# Fitting a nanobody to a helical surface of Pathogenicity locus

A phenylalanine projects from a helix of the target protein, Pathogenicity locus, amid a mixture of charged and nonpolar side chains. Here a nanobody directed at this surface is mutated, and each candidate is compared with the incumbent, the best design so far. All structures and binding outcomes come from computation, and none has been measured.

Target sequence: MNSEKEILKSLQVIPGIGKSIAGDLYFLGIRSVSDLKNKNPQLLYDKMTHLTGVQHDRCLLYVFRCAVYFASTIKHEKKKLDWWYWKD

Starting nanobody: QLQLVESGGGLVQPGGSLRLSCEASGFSLSLSYSYWYRQAPGKQRELVAFISSFGRTDYADSVKGRFTISRDNAKNTVYLQMNSLRPEDTAIYYCVTDRLKKGRYSKYWGKGTPVTVSS

In silico complex, binder last:
Amino acid sequence: MNSEKEILKSLQVIPGIGKSIAGDLYFLGIRSVSDLKNKNPQLLYDKMTHLTGVQHDRCLLYVFRCAVYFASTIKHEKKKLDWWYWKD
Amino acid sequence: QLQLVESGGGLVQPGGSLRLSCEASGFSLSLSYSYWYRQAPGKQRELVAFISSFGRTDYADSVKGRFTISRDNAKNTVYLQMNSLRPEDTAIYYCVTDRLKKGRYSKYWGKGTPVTVSS
């Protein structure tokens, strides 16, 4: 299908997702922006801890919330593309 | 087919240094989490360091500032540089990576390489 390089590049179009977090999404099995459609951001975050056995920065959850919103909606509100909008 | 081969262990005096290597075959270490664990005789296995899918690192408090984990994607190898070694660092050191097989993740362990820090 697509190369790892192409997949990682495609994921980085998501607001707040650079190389590091794109790598984490790839680790979780995400291969495209559409793979995030209607996913549960809390479950993605919890899966990171479950699979790795290490605690991850809570900002990762906020970025995942933003990413799922981005992937799940056609028209985006500007403020909701800032990952910090999704803080508790 | 999938192998993790550790090397670089041995006997070293306190204050010395060792570099452990872990070469993977049959699986790419890039875009995956890799870990060094250690187990001293009579003790529980403990996480020493990890390197994330894209190179973020973290360490157990007991080794921070002395140990460095790194990865060379071209050589498909993870390293642990251990400086200022202490007798309490004596253990078998294991290279560990996450494997995805048939939709399930599990940790795959190398055989381990012994490190003895003793005068």

Residues are numbered sequentially along each chain, not by an antibody convention.

## 1. Candidate R56->Q

In the binder's CDR2, R56 forms a hydrogen bond to target S20 and a salt bridge with target D24. With R56->Q, predicted binding worsens. The glutamine cannot be placed reliably, but a shorter, neutral side chain would forfeit the salt bridge, a likely cause. The starting design remains the incumbent.

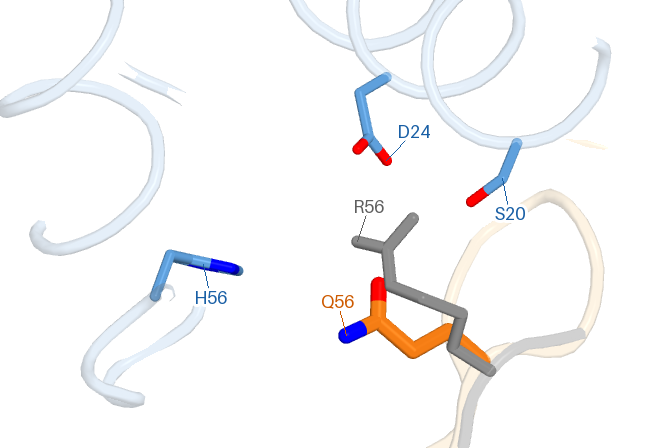
R56->Q is shown with the old side chain in gray, the new one in orange, and target S20, D24 and H56 in blue. Each close-up shows one of several predicted models, with close polar atoms joined by dashes; some don't hold up in repeat predictions, and the text doesn't count them.

## 2. Candidate D98->L

D98, in CDR3, rests against the ring of target F27. The D98->L variant's predicted binding far outperforms the incumbent's.

The leucine contacts target F27 and T52. Elsewhere, binder F50 gains contact with target H56 and binder L100 with target F27, while binder S53 and K107 lose their hydrogen bonds to the target backbone at G23 and L51. Burying a carboxylate against a nonpolar surface is costly, so leucine probably suits this spot better. D98->L is carried forward.

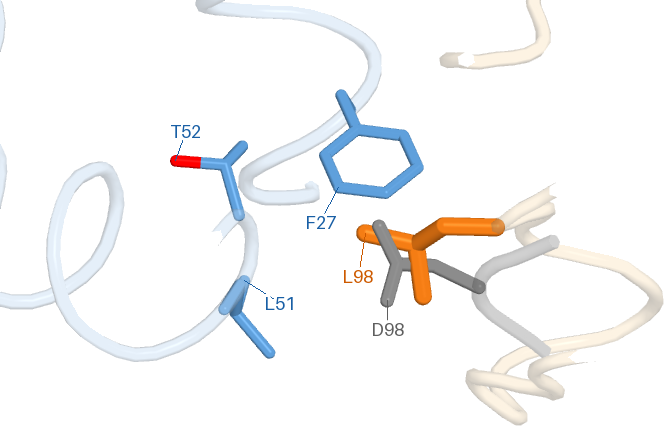
D98->L is shown beside target F27, L51 and T52.

## 3. Candidate K102->G

K102, also in CDR3, makes no lasting contact with the target. The K102->G mutant is expected to bind about as well as the incumbent. Glycine makes no steady contact either, suggesting that this position lies outside the interface. The mutation is not kept.

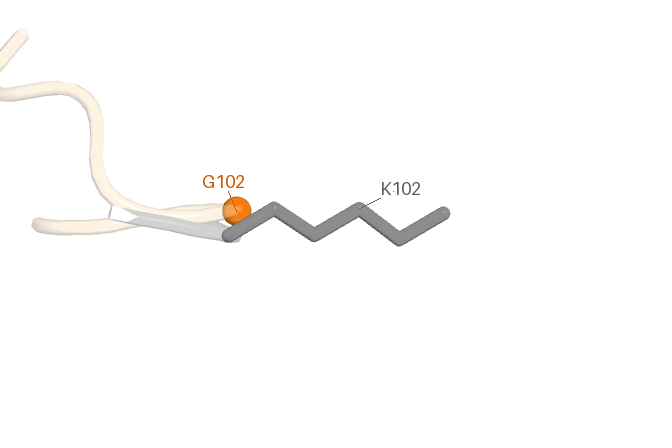
K102->G is shown with no target residue near enough to draw.

## 4. Candidate Y105->E

Y105 of CDR3 hydrogen-bonds to the backbone of target F27 and lies against target F27, K47 and L51. The computed verdict on Y105->E is greatly reduced binding. No dependable placement emerges for the glutamate, whose short, charged side chain is presumably a poor substitute for a broad ring. The incumbent stands.

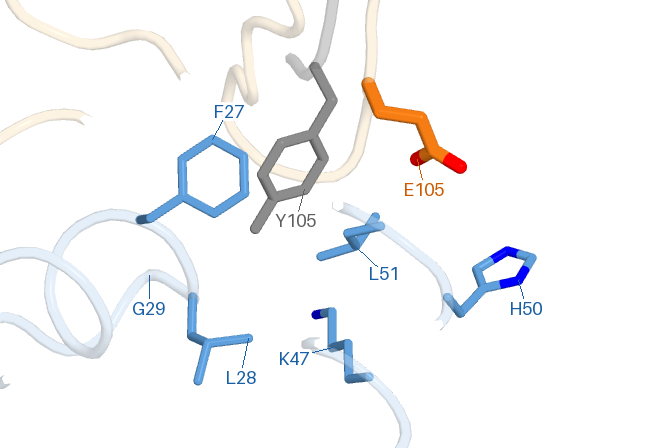
Y105->E is shown among target residues including F27, K47 and L51.

## 5. Candidate Y33->R

Y33 of CDR1 hydrogen-bonds to target D24 and nestles against target F27, M48 and T52. Model output for Y33->R indicates severely impaired binding. The arginine's position is uncertain. Although it could in principle pair with D24, its charge probably sits badly among the nonpolar neighbors. The binder keeps Y33.

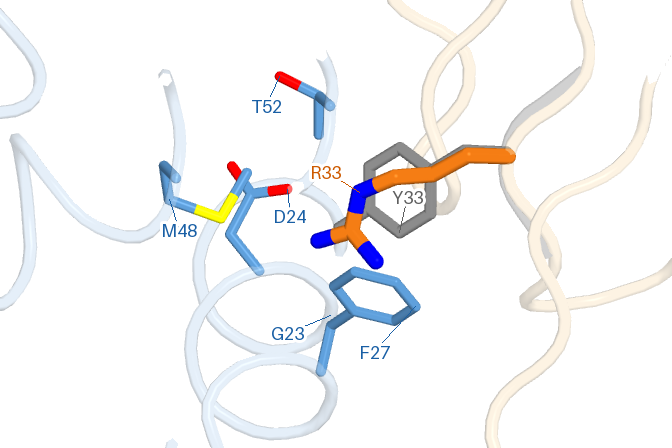
Y33->R is overlaid on the earlier design's pose, with target G23, D24, F27, M48 and T52.

## 6. Candidate Y105->L

Binder Y105 spans target F27, K47 and L51 and bonds to the F27 backbone. With Y105->L, predicted binding worsens sharply.

Leucine still touches F27 and L51 but loses K47 and the hydrogen bond. Binder Y35 and L47 gain contact with target V54, while binder Y33 and F50 lose target M48 and H56, respectively. Nonpolar character alone appears insufficient here, and the tyrosine stays.

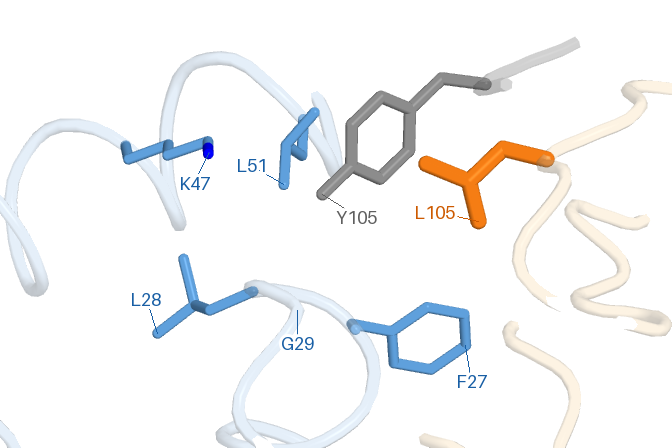
Y105->L is shown with target F27, L28, G29, K47 and L51.

## 7. Candidate L31->H

In the incumbent, L31 of CDR1 leans on target E4. The L31->H variant underperforms the incumbent in predicted binding. Histidine keeps that contact and adds a hydrogen bond to E4, so the contacts do not explain the decline. Leucine is retained.

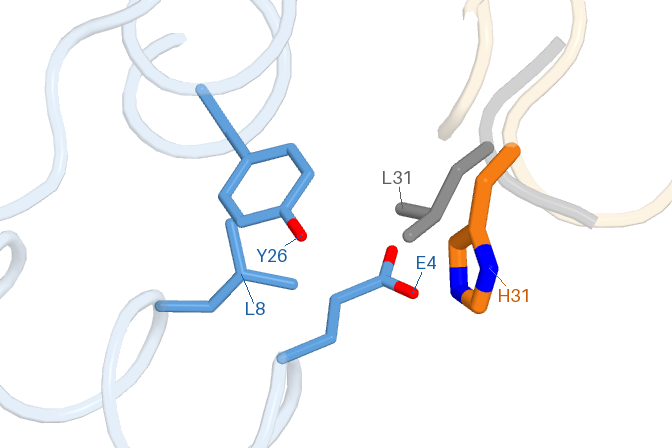
L31->H is shown near target E4, L8 and Y26.

## 8. Candidate Y33->F with S53->R

Binder Y33 bonds to target D24 and contacts target F27, M48 and T52, whereas S53 of CDR2 only grazes target G23. The double mutant is expected to bind far less avidly than the incumbent.

Phenylalanine preserves the packing but cannot bond to D24, and the arginine forms a salt bridge with target E4. The missing hydroxyl is a plausible cause, though the bulky arginine could also be responsible. Neither mutation is kept.

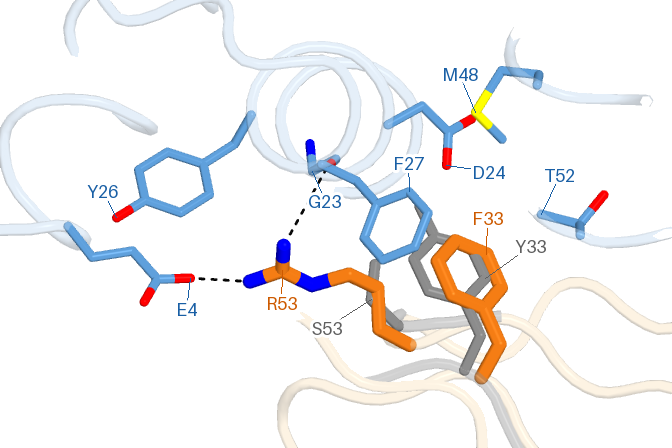
Y33->F and S53->R are shown with target residues including E4, D24, F27, M48 and T52.

## 9. Candidate Y35->P

Y35 of CDR1 lies against target T52 and hydrogen-bonds to its backbone. The computed verdict on Y35->P is much weaker binding.

Proline scarcely reaches T52. Binder Y33 gains hydrogen bonds to the target backbone at G23 and D24 but loses target M48 and T52, and binder L100 loses target F27. Proline probably both removes a useful contact and distorts the strand supporting Y33. The incumbent is unchanged.

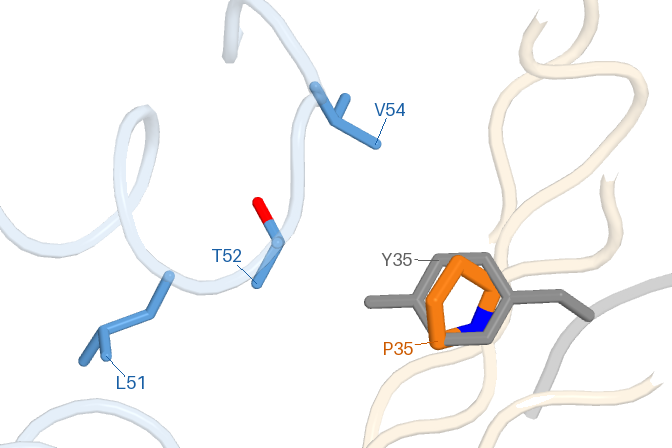
Y35->P is shown beside target L51, T52 and V54.

## 10. Candidate Y33->L

Binder Y33 links target D24, through its hydroxyl, with the patch formed by target F27, M48 and T52. For Y33->L, the model gives greatly impaired binding.

Leucine retains only F27. Meanwhile, the hydrogen bond from binder Y35 and a contact from binder L98 both shift from target T52 to L51. Leucine seems to lack both the reach and the polar tip for this position, and it is not adopted.

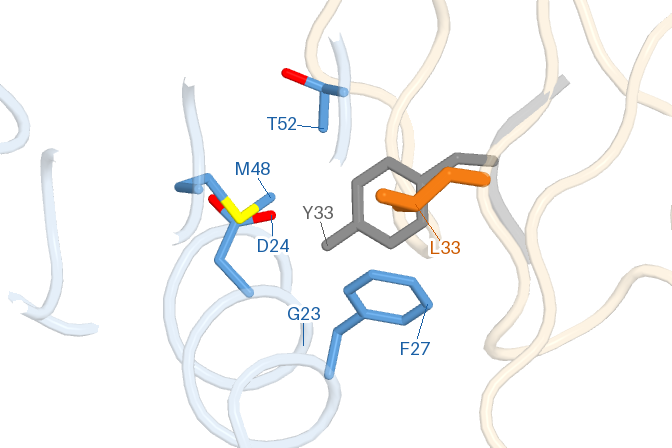
Y33->L is shown with target G23, D24, F27, M48 and T52.

## 11. Candidate Y105->R

Binder Y105 contacts target F27, K47 and L51, with a hydrogen bond to the F27 main chain. With Y105->R, predicted binding falls steeply.

Arginine keeps only L51. Binder L47 picks up target V54, but binder Y33 and F50 again lose target M48 and H56. A long, flexible cation apparently cannot cover F27 as the ring does. The incumbent holds.

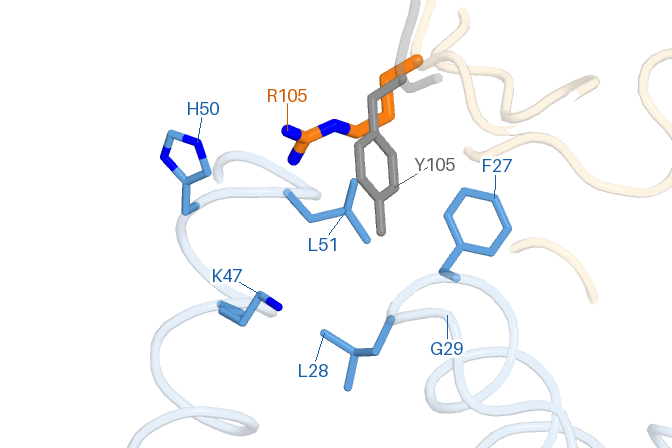
Y105->R is shown among target residues including F27, K47 and L51.

## 12. Candidate D58->K with L100->G

D58 of CDR2 only brushes target V54 and Q55, while L100 of CDR3 rests on target F27. This variant's predicted binding outperforms the incumbent's.

The lysine lies along V54 and hydrogen-bonds to the Q55 backbone, whereas the glycine hardly meets F27. Lysine's longer chain and donor amine offer a plausible explanation, but glycine may also ease the loop's conformation, and neither is tested alone. Both join D98->L in the new incumbent.

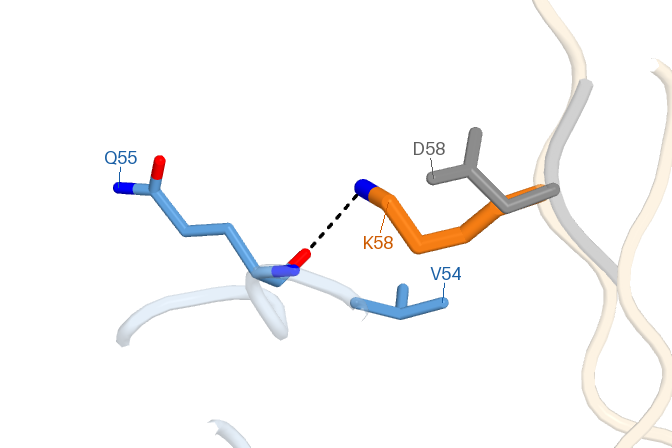
D58->K is shown beside target V54 and Q55.

## 13. Candidate Y105->N

In the new incumbent, binder Y105 touches target F27 and L51 and still bonds to the F27 backbone. The Y105->N mutant is expected to bind much less avidly. Asparagine loses the hydrogen bond and only skims both residues, probably because it is too short. Tyrosine remains.

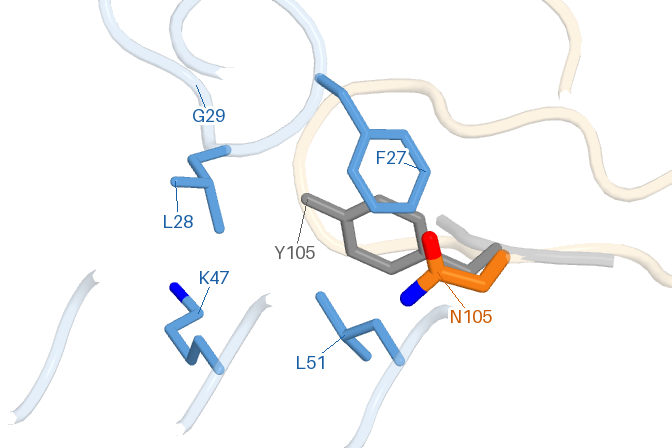
Y105->N is shown with target F27, L28, G29, K47 and L51.

## 14. Candidate R56->N with K58->W

Binder R56 engages target S20 and D24, and binder K58 engages target V54 and the Q55 backbone. The computed verdict on this pair is greatly reduced binding.

Neither new side chain can be located with confidence. Asparagine cannot form the salt bridge, which would fit the result for R56->Q, and tryptophan may be too bulky, but their effects cannot be separated. Both are discarded.

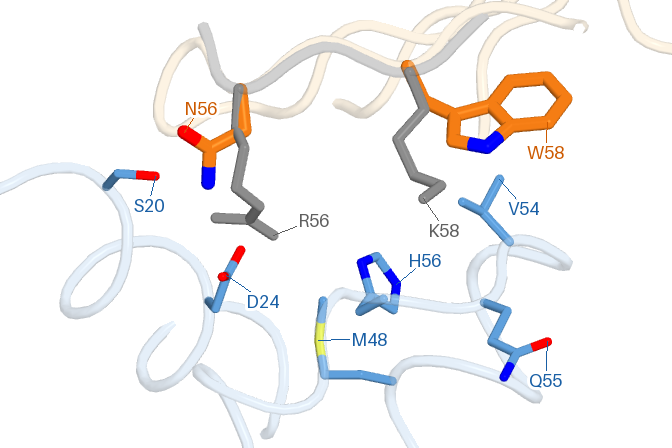
R56->N and K58->W are overlaid on the earlier design's pose, with target residues including S20, D24, V54 and Q55.

## 15. Candidate F54->Y with G100->Y

F54 of CDR2 sits against target L8, K19, S20 and G23, while G100 of CDR3 has only marginal contact with target F27. Model output for the paired tyrosines shows impaired binding.

Binder Y54 keeps the same partners, and binder Y100 settles against F27, so the contacts leave the loss unexplained. A buried hydroxyl or a less adaptable loop might contribute. The incumbent stays.

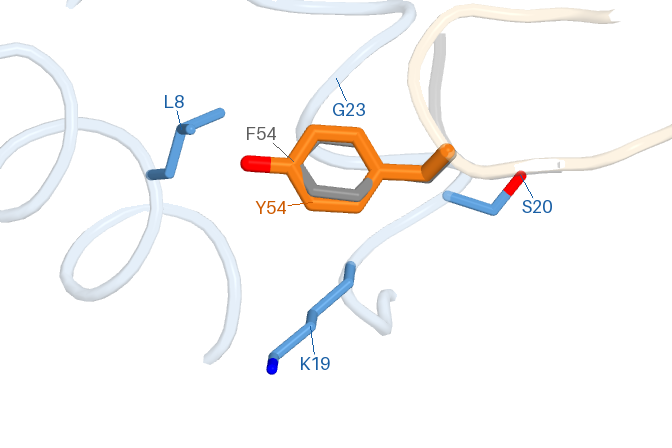
F54->Y is shown against target L8, K19, S20 and G23.

## 16. Candidate Y105->Q

Binder Y105 combines a hydrogen bond to the backbone of target F27 with packing against target F27 and L51. With Y105->Q, predicted binding worsens greatly.

Glutamine reproduces all of these interactions, so the contacts alone cannot account for the result. Together with the other replacements here, it suggests that the rigid, broad aromatic ring itself matters. The mutation is set aside.

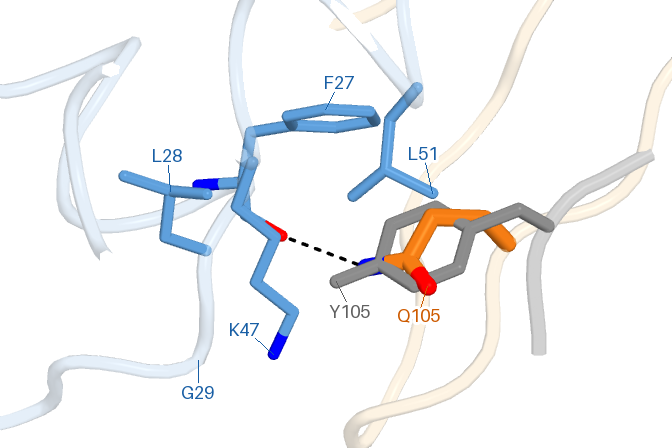
Y105->Q is shown with target F27, L28, G29, K47 and L51.

## 17. Candidate R56->K with Y105->A

Binder R56 bonds to target S20 and D24, while binder Y105 bonds to the backbone of target F27 and covers target F27 and L51. This variant's predicted binding falls far below the incumbent's.

Lysine preserves the charge but holds no stable contact, perhaps for want of arginine's forked hydrogen-bonding group. Alanine touches F27 and L51 without the hydrogen bond. Either mutation could contribute to the loss, and neither is kept.

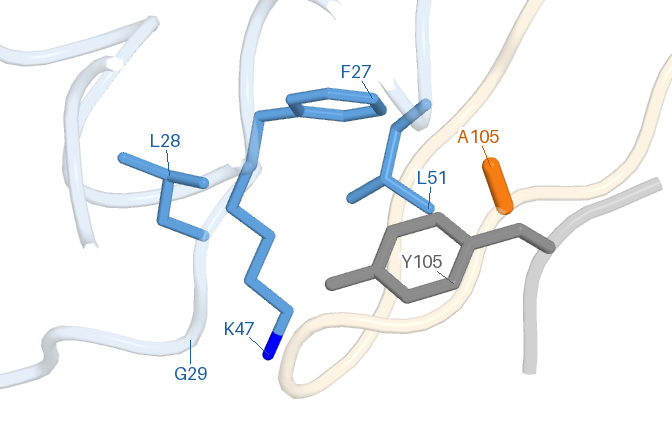
Y105->A is shown with target F27, L28, G29, K47 and L51.

## What the target wants from a binder

The best design overall is candidate 12, which carries D58->K, D98->L and L100->G. It is predicted to bind far better than the start, and its interface is modelled with confidence.

Final nanobody: QLQLVESGGGLVQPGGSLRLSCEASGFSLSLSYSYWYRQAPGKQRELVAFISSFGRTKYADSVKGRFTISRDNAKNTVYLQMNSLRPEDTAIYYCVTLRGKKGRYSKYWGKGTPVTVSS

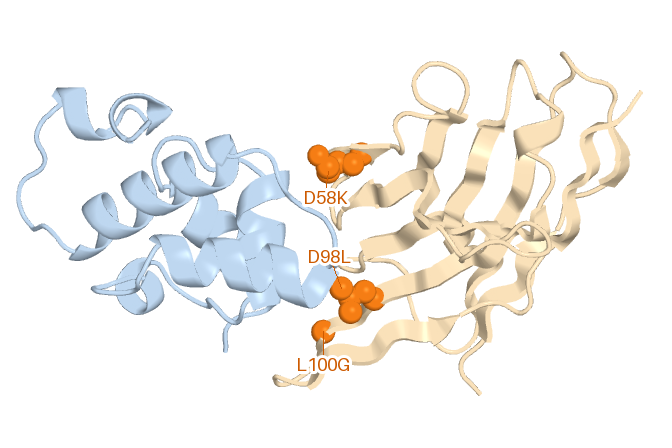
The final complex is shown with the target in pale blue, the binder in pale orange, and side chains that differ from the start as orange spheres.

The predictions favor surrounding target F27 with uncharged side chains. Leucine at binder position 98, replacing aspartate, gives the largest computed gain. Tyrosine is favored at binder positions 33 and 105, where it combines packing with a hydrogen bond to target D24 or the F27 backbone, and binder Y35 does similar work at target T52.

In CDR2, the predictions favor arginine at position 56, facing target S20 and D24, while binder F50 and F54 supply further packing. Lysine at binder position 58, reaching target V54 and Q55, is favored together with glycine at position 100.

The predictions argue against charged or nonaromatic replacements for binder Y33 and Y105, proline at position 35, and neutralizing binder R56. They also discourage judging a mutation by its contacts alone, since histidine at binder position 31 adds a hydrogen bond and glutamine at 105 preserves one, yet both are expected to weaken binding.